# Side-chain swaps in a minibinder against archaeal Gar1

The target is archaeal Gar1, a protein of the H/ACA RNA-protein complex, which converts uridine to pseudouridine in RNA. The binding site lies mostly on its β-strands, where I8, I17, F51 and Y58 sit among the polar H9, R19 and D49, and extends onto a loop containing G52, P53 and V54.

Target sequence: MKRLGKVIHVDNKGNLIVRRESTKEKEVSIKLNSVVMNKNKKKIGKIQDVFGPVKNPYISVRVFKSINNLYKLKNEKVYISGR

Starting binder, 94 residues: MPEKIFDVPLPPRPPDTEAEVLEIRLYLRVRAAAEAELGRPLRPIGGEEIPKPDHVLMIAEYRDADGRTYTARVIVYLDEDGDPASARVRLREN

The predicted pose of the binder on its target:
């Protein structure tokens, strides 16, 4: 798993907004529709949008309907598949 | 196409709202306004902010479904608390 960033906001539509930390690799290799997971490898949603500053983008994650208590995800780190 | 110049309304900061949420709102409102001006969906492909003493210069880049790219140069005016209060966009096709 690769770290995507930290959930900083839950918007009005129930999407998670993740702030990507400044990456040590400088590459912005965030692909739309990539599956997002929590630290326990539970799938929580898919990337639907990437916006904001190139070096520290905001990432919108469309959350799967099975996920409850979205506000408890605020401040949690989230991940994507490494390979 | 000719350069388009338009204003983006920025409502007051909601209670108990962090400044970063205002920045998220700014990017989303600017793109939505640019989409409305062009009549087409836009995908963000770049962004930068350059703070100035009494405003922020924001540069946003977009791509449409046909591969055209656009640059939005945005002057974000701040209120007395340093919060975004209004924005003026100059939108140009590259």
């Amino acid at each position: 798993m690769k770290r995507l960033g930290k959930v900083i906001h839950v918007d009005n539509k129930g999407n998670l907004i993740v702030r990507r930390e400044s990456t040590k690799e400088k590459e912005v290799s965030i692909k739309l529709n990539s599956v997002v997971m929590n630290k326990n490898k539970k799938k929580i949603g898919k990337i639907q949008d990437v916006f904001g500053p190139v070096k520290n983008p905001y990432i919108s994650v469309r959350v799967f309907k099975s996920i409850n208590n979205l506000y408890k995800l605020k401040n949690e780190k989230v991940y994507i598949s490494g390979r | 196409m000719p350069e388009k110049i338009f204003d983006v309304p920025l409502p007051p900061r909601p209670p108990d709202t962090e400044a970063e949420v205002l920045e998220i709102r700014l990017y989303l409102r600017v793109r939505a306004a640019a989409e409305a001006e062009l009549g087409r969906p836009l995908r963000p492909i770049g962004g930068e902010e350059i703070p100035k003493p009494d405003h922020v210069l924001m540069i946003a880049e977009y791509r449409d479904a046909d591969g055209r790219t656009y640059t939005a140069r945005v002057i974000v005016y701040l209120d007395e608390d340093g919060d975004p209060a209004s924005a003026r966009v100059r939108l140009r096709e590259n």

The binder meets this site through its first helix and second strand. All structures and binding effects described here come from computation, not measurement. Each variant is compared with its parent, the best design up to that point.

## The first helix and second strand

The model says R31P greatly weakens the interface. In the parent, R31 on the binder's first helix forms a salt bridge with target D49, whereas the variant cannot be placed reliably on Gar1. Proline removes the charge and tends to disrupt helices, and either effect could be responsible.

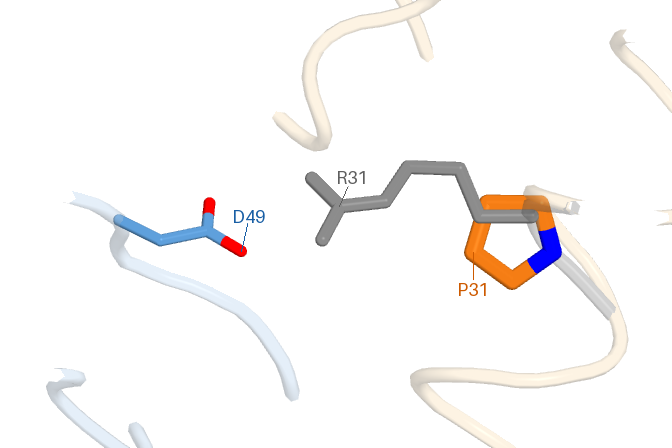
R31P is laid onto the parent's pose near target D49, with the old side chain gray, the new one orange and target residues blue. The close-ups each come from a single predicted structure, whose polar contacts are dashed; the discussion ignores those that don't recur across predictions.

With I24W, predicted binding falls sharply. The parent's I24, on the same helix, rests against target I17, F51 and Y58. With tryptophan the model finds no convincing binding mode, which suggests that the indole is too large for this space despite its hydrophobicity.

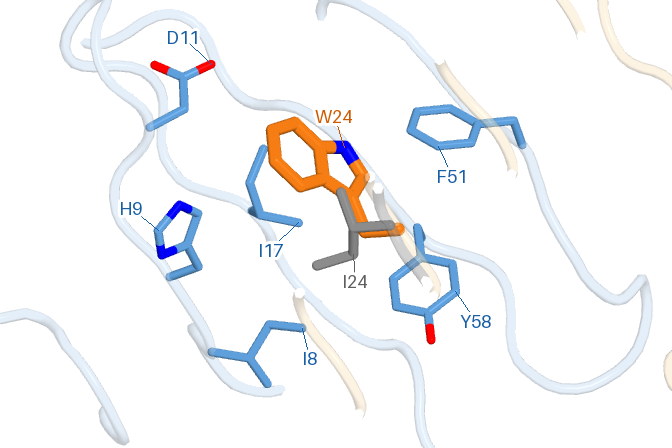
I24W is shown with target I8, H9, D11, I17, F51 and Y58.

P44I yields a binder expected to grip Gar1 far less firmly than the parent. P44, on the binder's second strand, lies against target F51, and after the swap the arrangement of the complex is uncertain. A larger, β-branched side chain may fit poorly beside that ring.

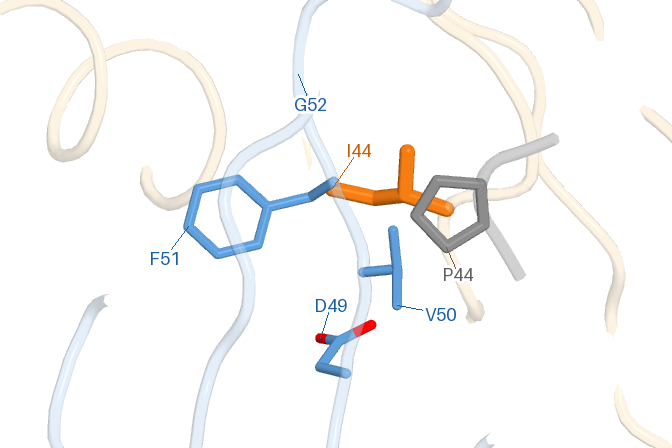
P44I is shown with target D49, V50, F51 and G52.

For V21N, the computed call is much weaker binding. Binder V21 contacts target H9 from the first helix, while the variant has no dependable docked position. Asparagine is similar in size but polar, and burying its amide may cost more than it returns.

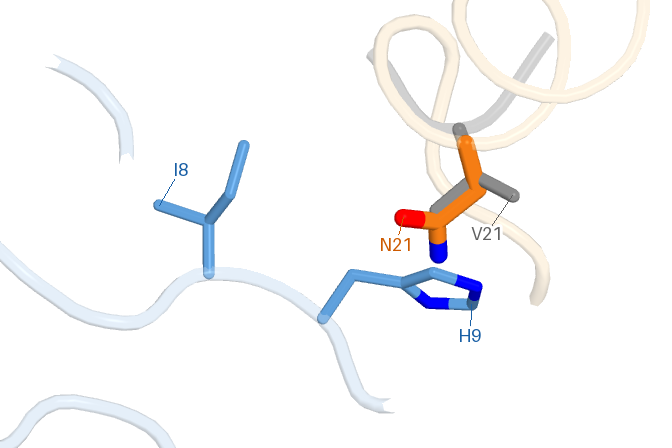
V21N is shown with target I8 and H9.

I24A is predicted to make a better binder than the parent. Alanine gives up the contact with target I17 but keeps F51 and Y58. Nearby, binder E20 gains a backbone hydrogen bond to target Y58, and binder V21 reaches target I8. Taken with I24W, this suggests that a small residue lets the helix settle more closely on the sheet. I24A is carried forward.

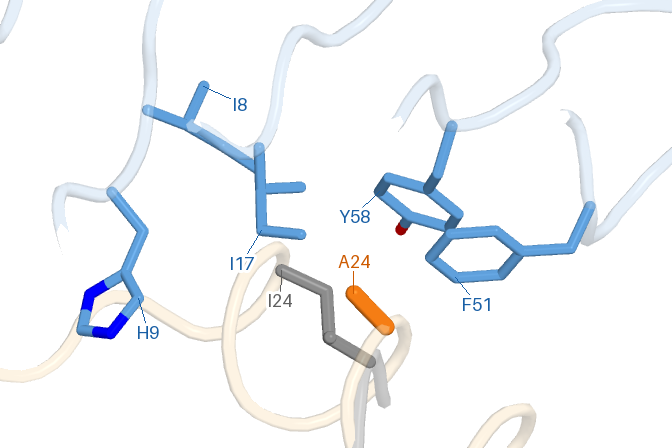
I24A is shown with target I8, H9, I17, F51 and Y58.

## Contacts with target V54, R19 and D49

According to the model, G47N weakens the interface. G47, on the binder's second strand, makes a backbone-to-backbone hydrogen bond with target V54. Asparagine loses this bond and leans on target G52 instead. Having no side chain probably lets glycine approach the loop closely enough for the backbones to pair.

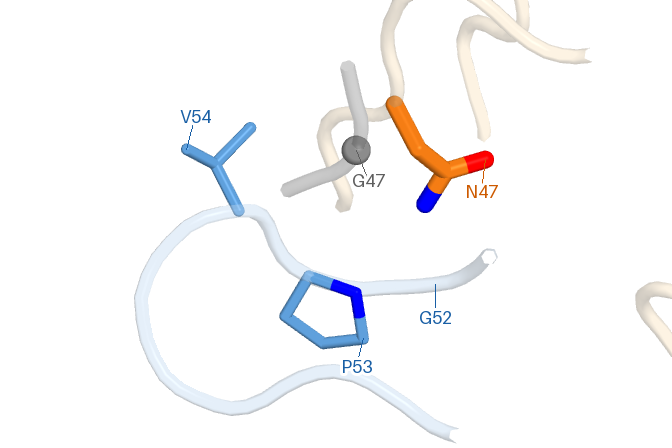
G47N is shown with target G52, P53 and V54.

Predicted binding goes down with E20V. This first-helix position keeps its backbone hydrogen bond to target Y58, and valine packs against target I8 and Y58, but the salt bridge to target R19 disappears. The nonpolar contact apparently does not make up for the lost charge pair.

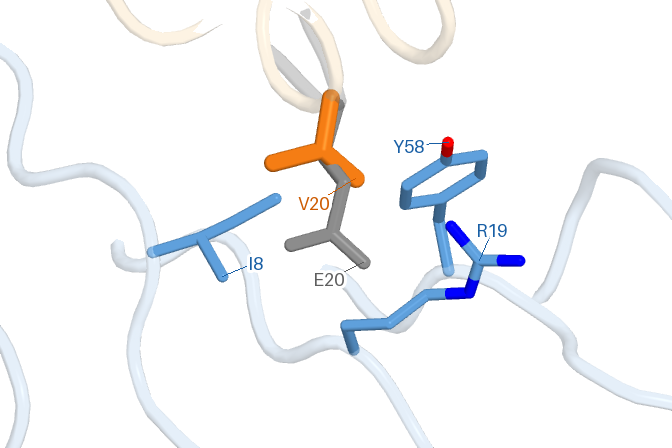
E20V is shown with target I8, R19 and Y58.

R31W yields a binder modelled to grip the target more firmly. The salt bridge to target D49 gives way to packing on both D49 and F51. Along the helix, binder R25 now touches target H9 and binder L28 reaches target I17, while binder A24 loses target F51. The broad indole plausibly extends the nonpolar interface enough to outweigh the salt bridge. R31W joins I24A in the parent.

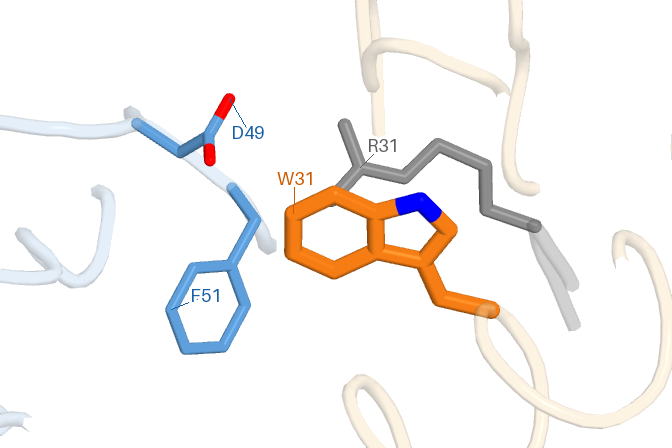
R31W is shown with target D49 and F51.

For W31H, the prediction is weakened binding. Histidine only grazes target D49 and loses F51, so its smaller, more polar ring seems unable to cover the same surface. New contacts elsewhere, from binder A24, R43 and P44 to target F51, L32 and D49 respectively, do not restore the parent's standing.

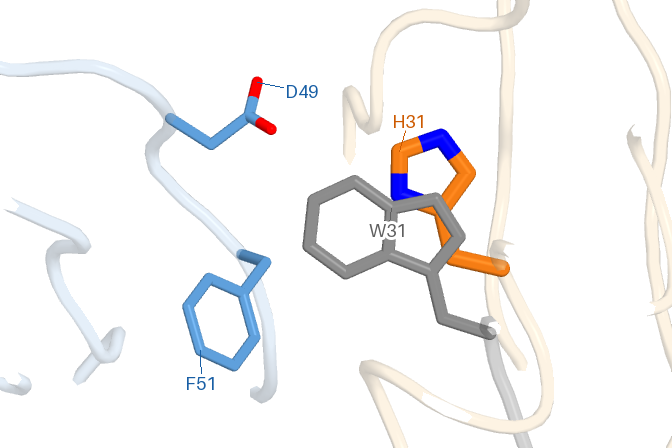
W31H is shown with target D49 and F51.

## The helix face over target I8 and I17

L28Y is expected to make a far poorer binder than the parent. L28, on the binder's first helix, sits against target I17 and F51, and the tyrosine variant has no trustworthy placement. The rigid ring and its hydroxyl may not fit a space that suits leucine.

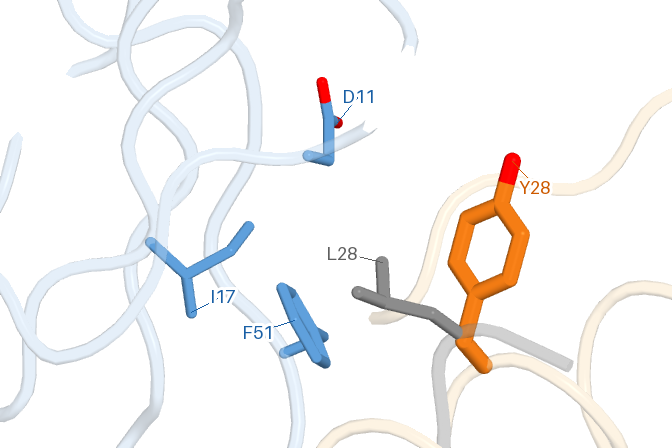
L28Y is shown with target D11, I17 and F51.

The model finds that V21M weakens the interface. Methionine keeps valine's contacts with target I8 and H9 and extends to I17. However, binder L28 loses target I17 and binder R25 loses target H9, so the longer side chain may gain its contact at its neighbors' expense.

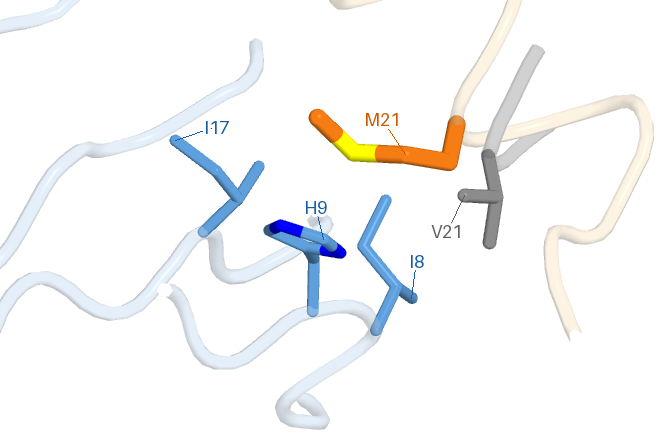
V21M is shown with target I8, H9 and I17.

With L28W, computed binding drops steeply. Tryptophan retains target F51 but loses I17, and binder R25 again parts from target H9. Both aromatic swaps at position 28 fare badly, which suggests that bulky rings here keep the helix from seating properly.

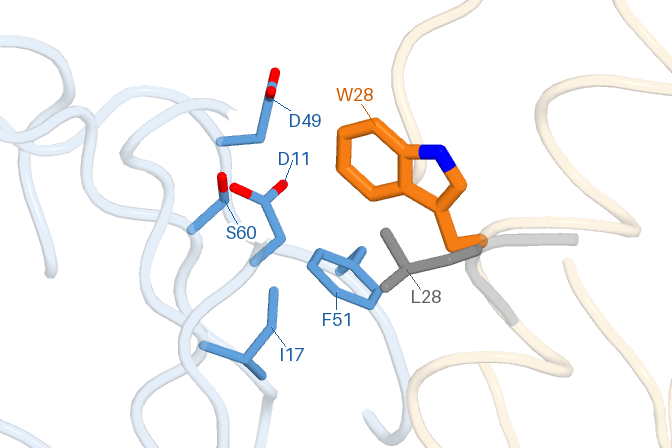
L28W is shown with target D11, I17, D49, F51 and S60.

## The second strand and the helix near target H9

P44M gives a binder predicted to hold Gar1 less firmly. Methionine touches target F51 as proline does, but the helix contacts change: binder A24 regains target F51, while binder R25 and L28 lose target H9 and I17, respectively. Extra bulk on the strand may shift the helix.

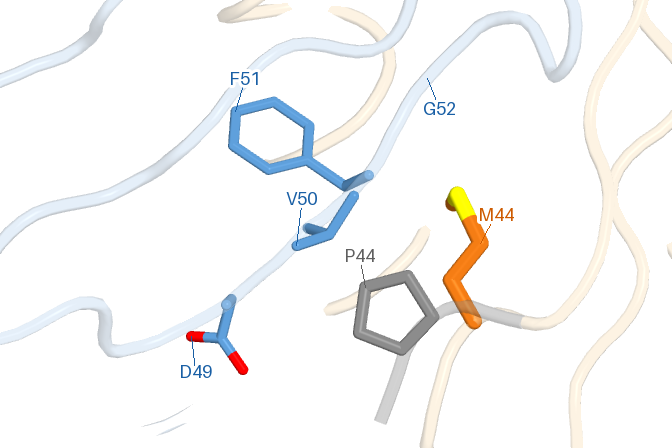
P44M is shown with target D49, V50, F51 and G52.

For P44A, the computed call is essentially unchanged binding. Alanine preserves the contact with target F51. Set beside the isoleucine and methionine variants, this implies that small size matters more here than the proline ring itself. The parent keeps P44.

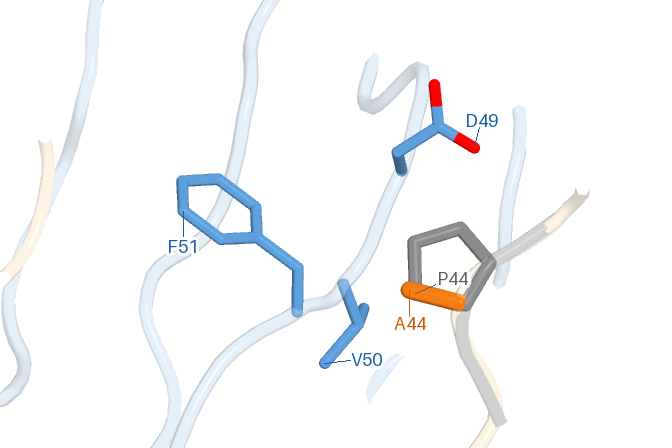
P44A is shown with target D49, V50 and F51.

R43T is predicted to make a much poorer binder than the parent. Neither arginine nor threonine at this second-strand position contacts the target consistently. Elsewhere, binder Y27 gains target Y58 and binder R25 loses target H9. These contacts do not explain so large a loss.

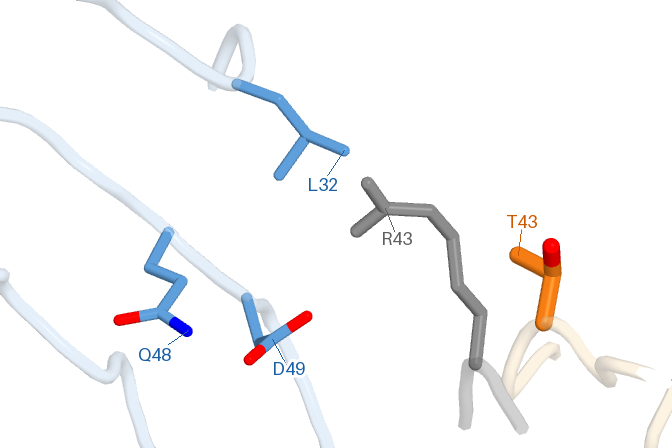
R43T is shown with target L32, Q48 and D49.

The model says R25E strengthens the interface. Arginine at this first-helix position simply rests on target H9, whereas glutamate keeps that contact and adds a hydrogen bond to it. A carboxylate readily accepts a hydrogen bond from histidine, which probably accounts for the gain. R25E is carried forward.

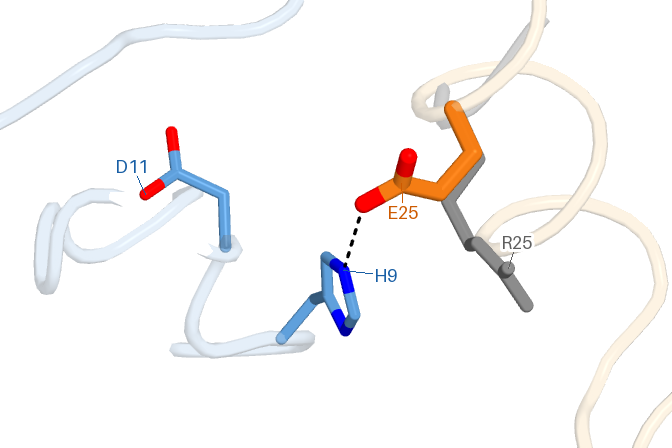
R25E is shown with target H9 and D11.

## The interface as a whole

The best design overall carries I24A/R25E/R31W. It is predicted to bind far better than the starting binder, and its interface is modelled with confidence.

Final binder: MPEKIFDVPLPPRPPDTEAEVLEAELYLRVWAAAEAELGRPLRPIGGEEIPKPDHVLMIAEYRDADGRTYTARVIVYLDEDGDPASARVRLREN

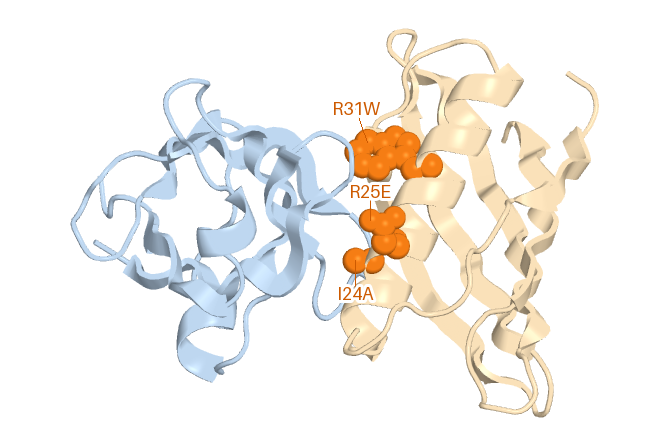
The final complex is shown with Gar1 in pale blue, the binder in pale orange and the side chains that differ from the start as orange spheres.

The predictions favor a helix whose side chains are sized to the nonpolar patch on the Gar1 sheet. Binder position 24 does best with a small alanine against target Y58, and position 21 with a compact, nonpolar valine over target I8 and H9. Position 28 prefers leucine across target I17 and F51, while position 31 benefits from a large aromatic over target D49 and F51. On the binder's strand, proline or alanine suits position 44 beside target F51. Binder Y27 covers target F51, G52 and P53, although no swap tests it.

Around this patch, the predictions favor glutamate at binder positions 20 and 25, paired with target R19 and H9, and glycine at 47 for the backbone bond to target V54. The untested binder E23 also engages target R19 and Y58. Binder R43 is worth keeping, and in the final model it forms a salt bridge with target D49.

The binder swaps to avoid, on these predictions, are large aromatics at 24 or 28, asparagine or methionine at 21, bulkier side chains at 44, proline or histidine at 31, and those that sacrifice the salt bridge at 20 or the backbone bond at 47.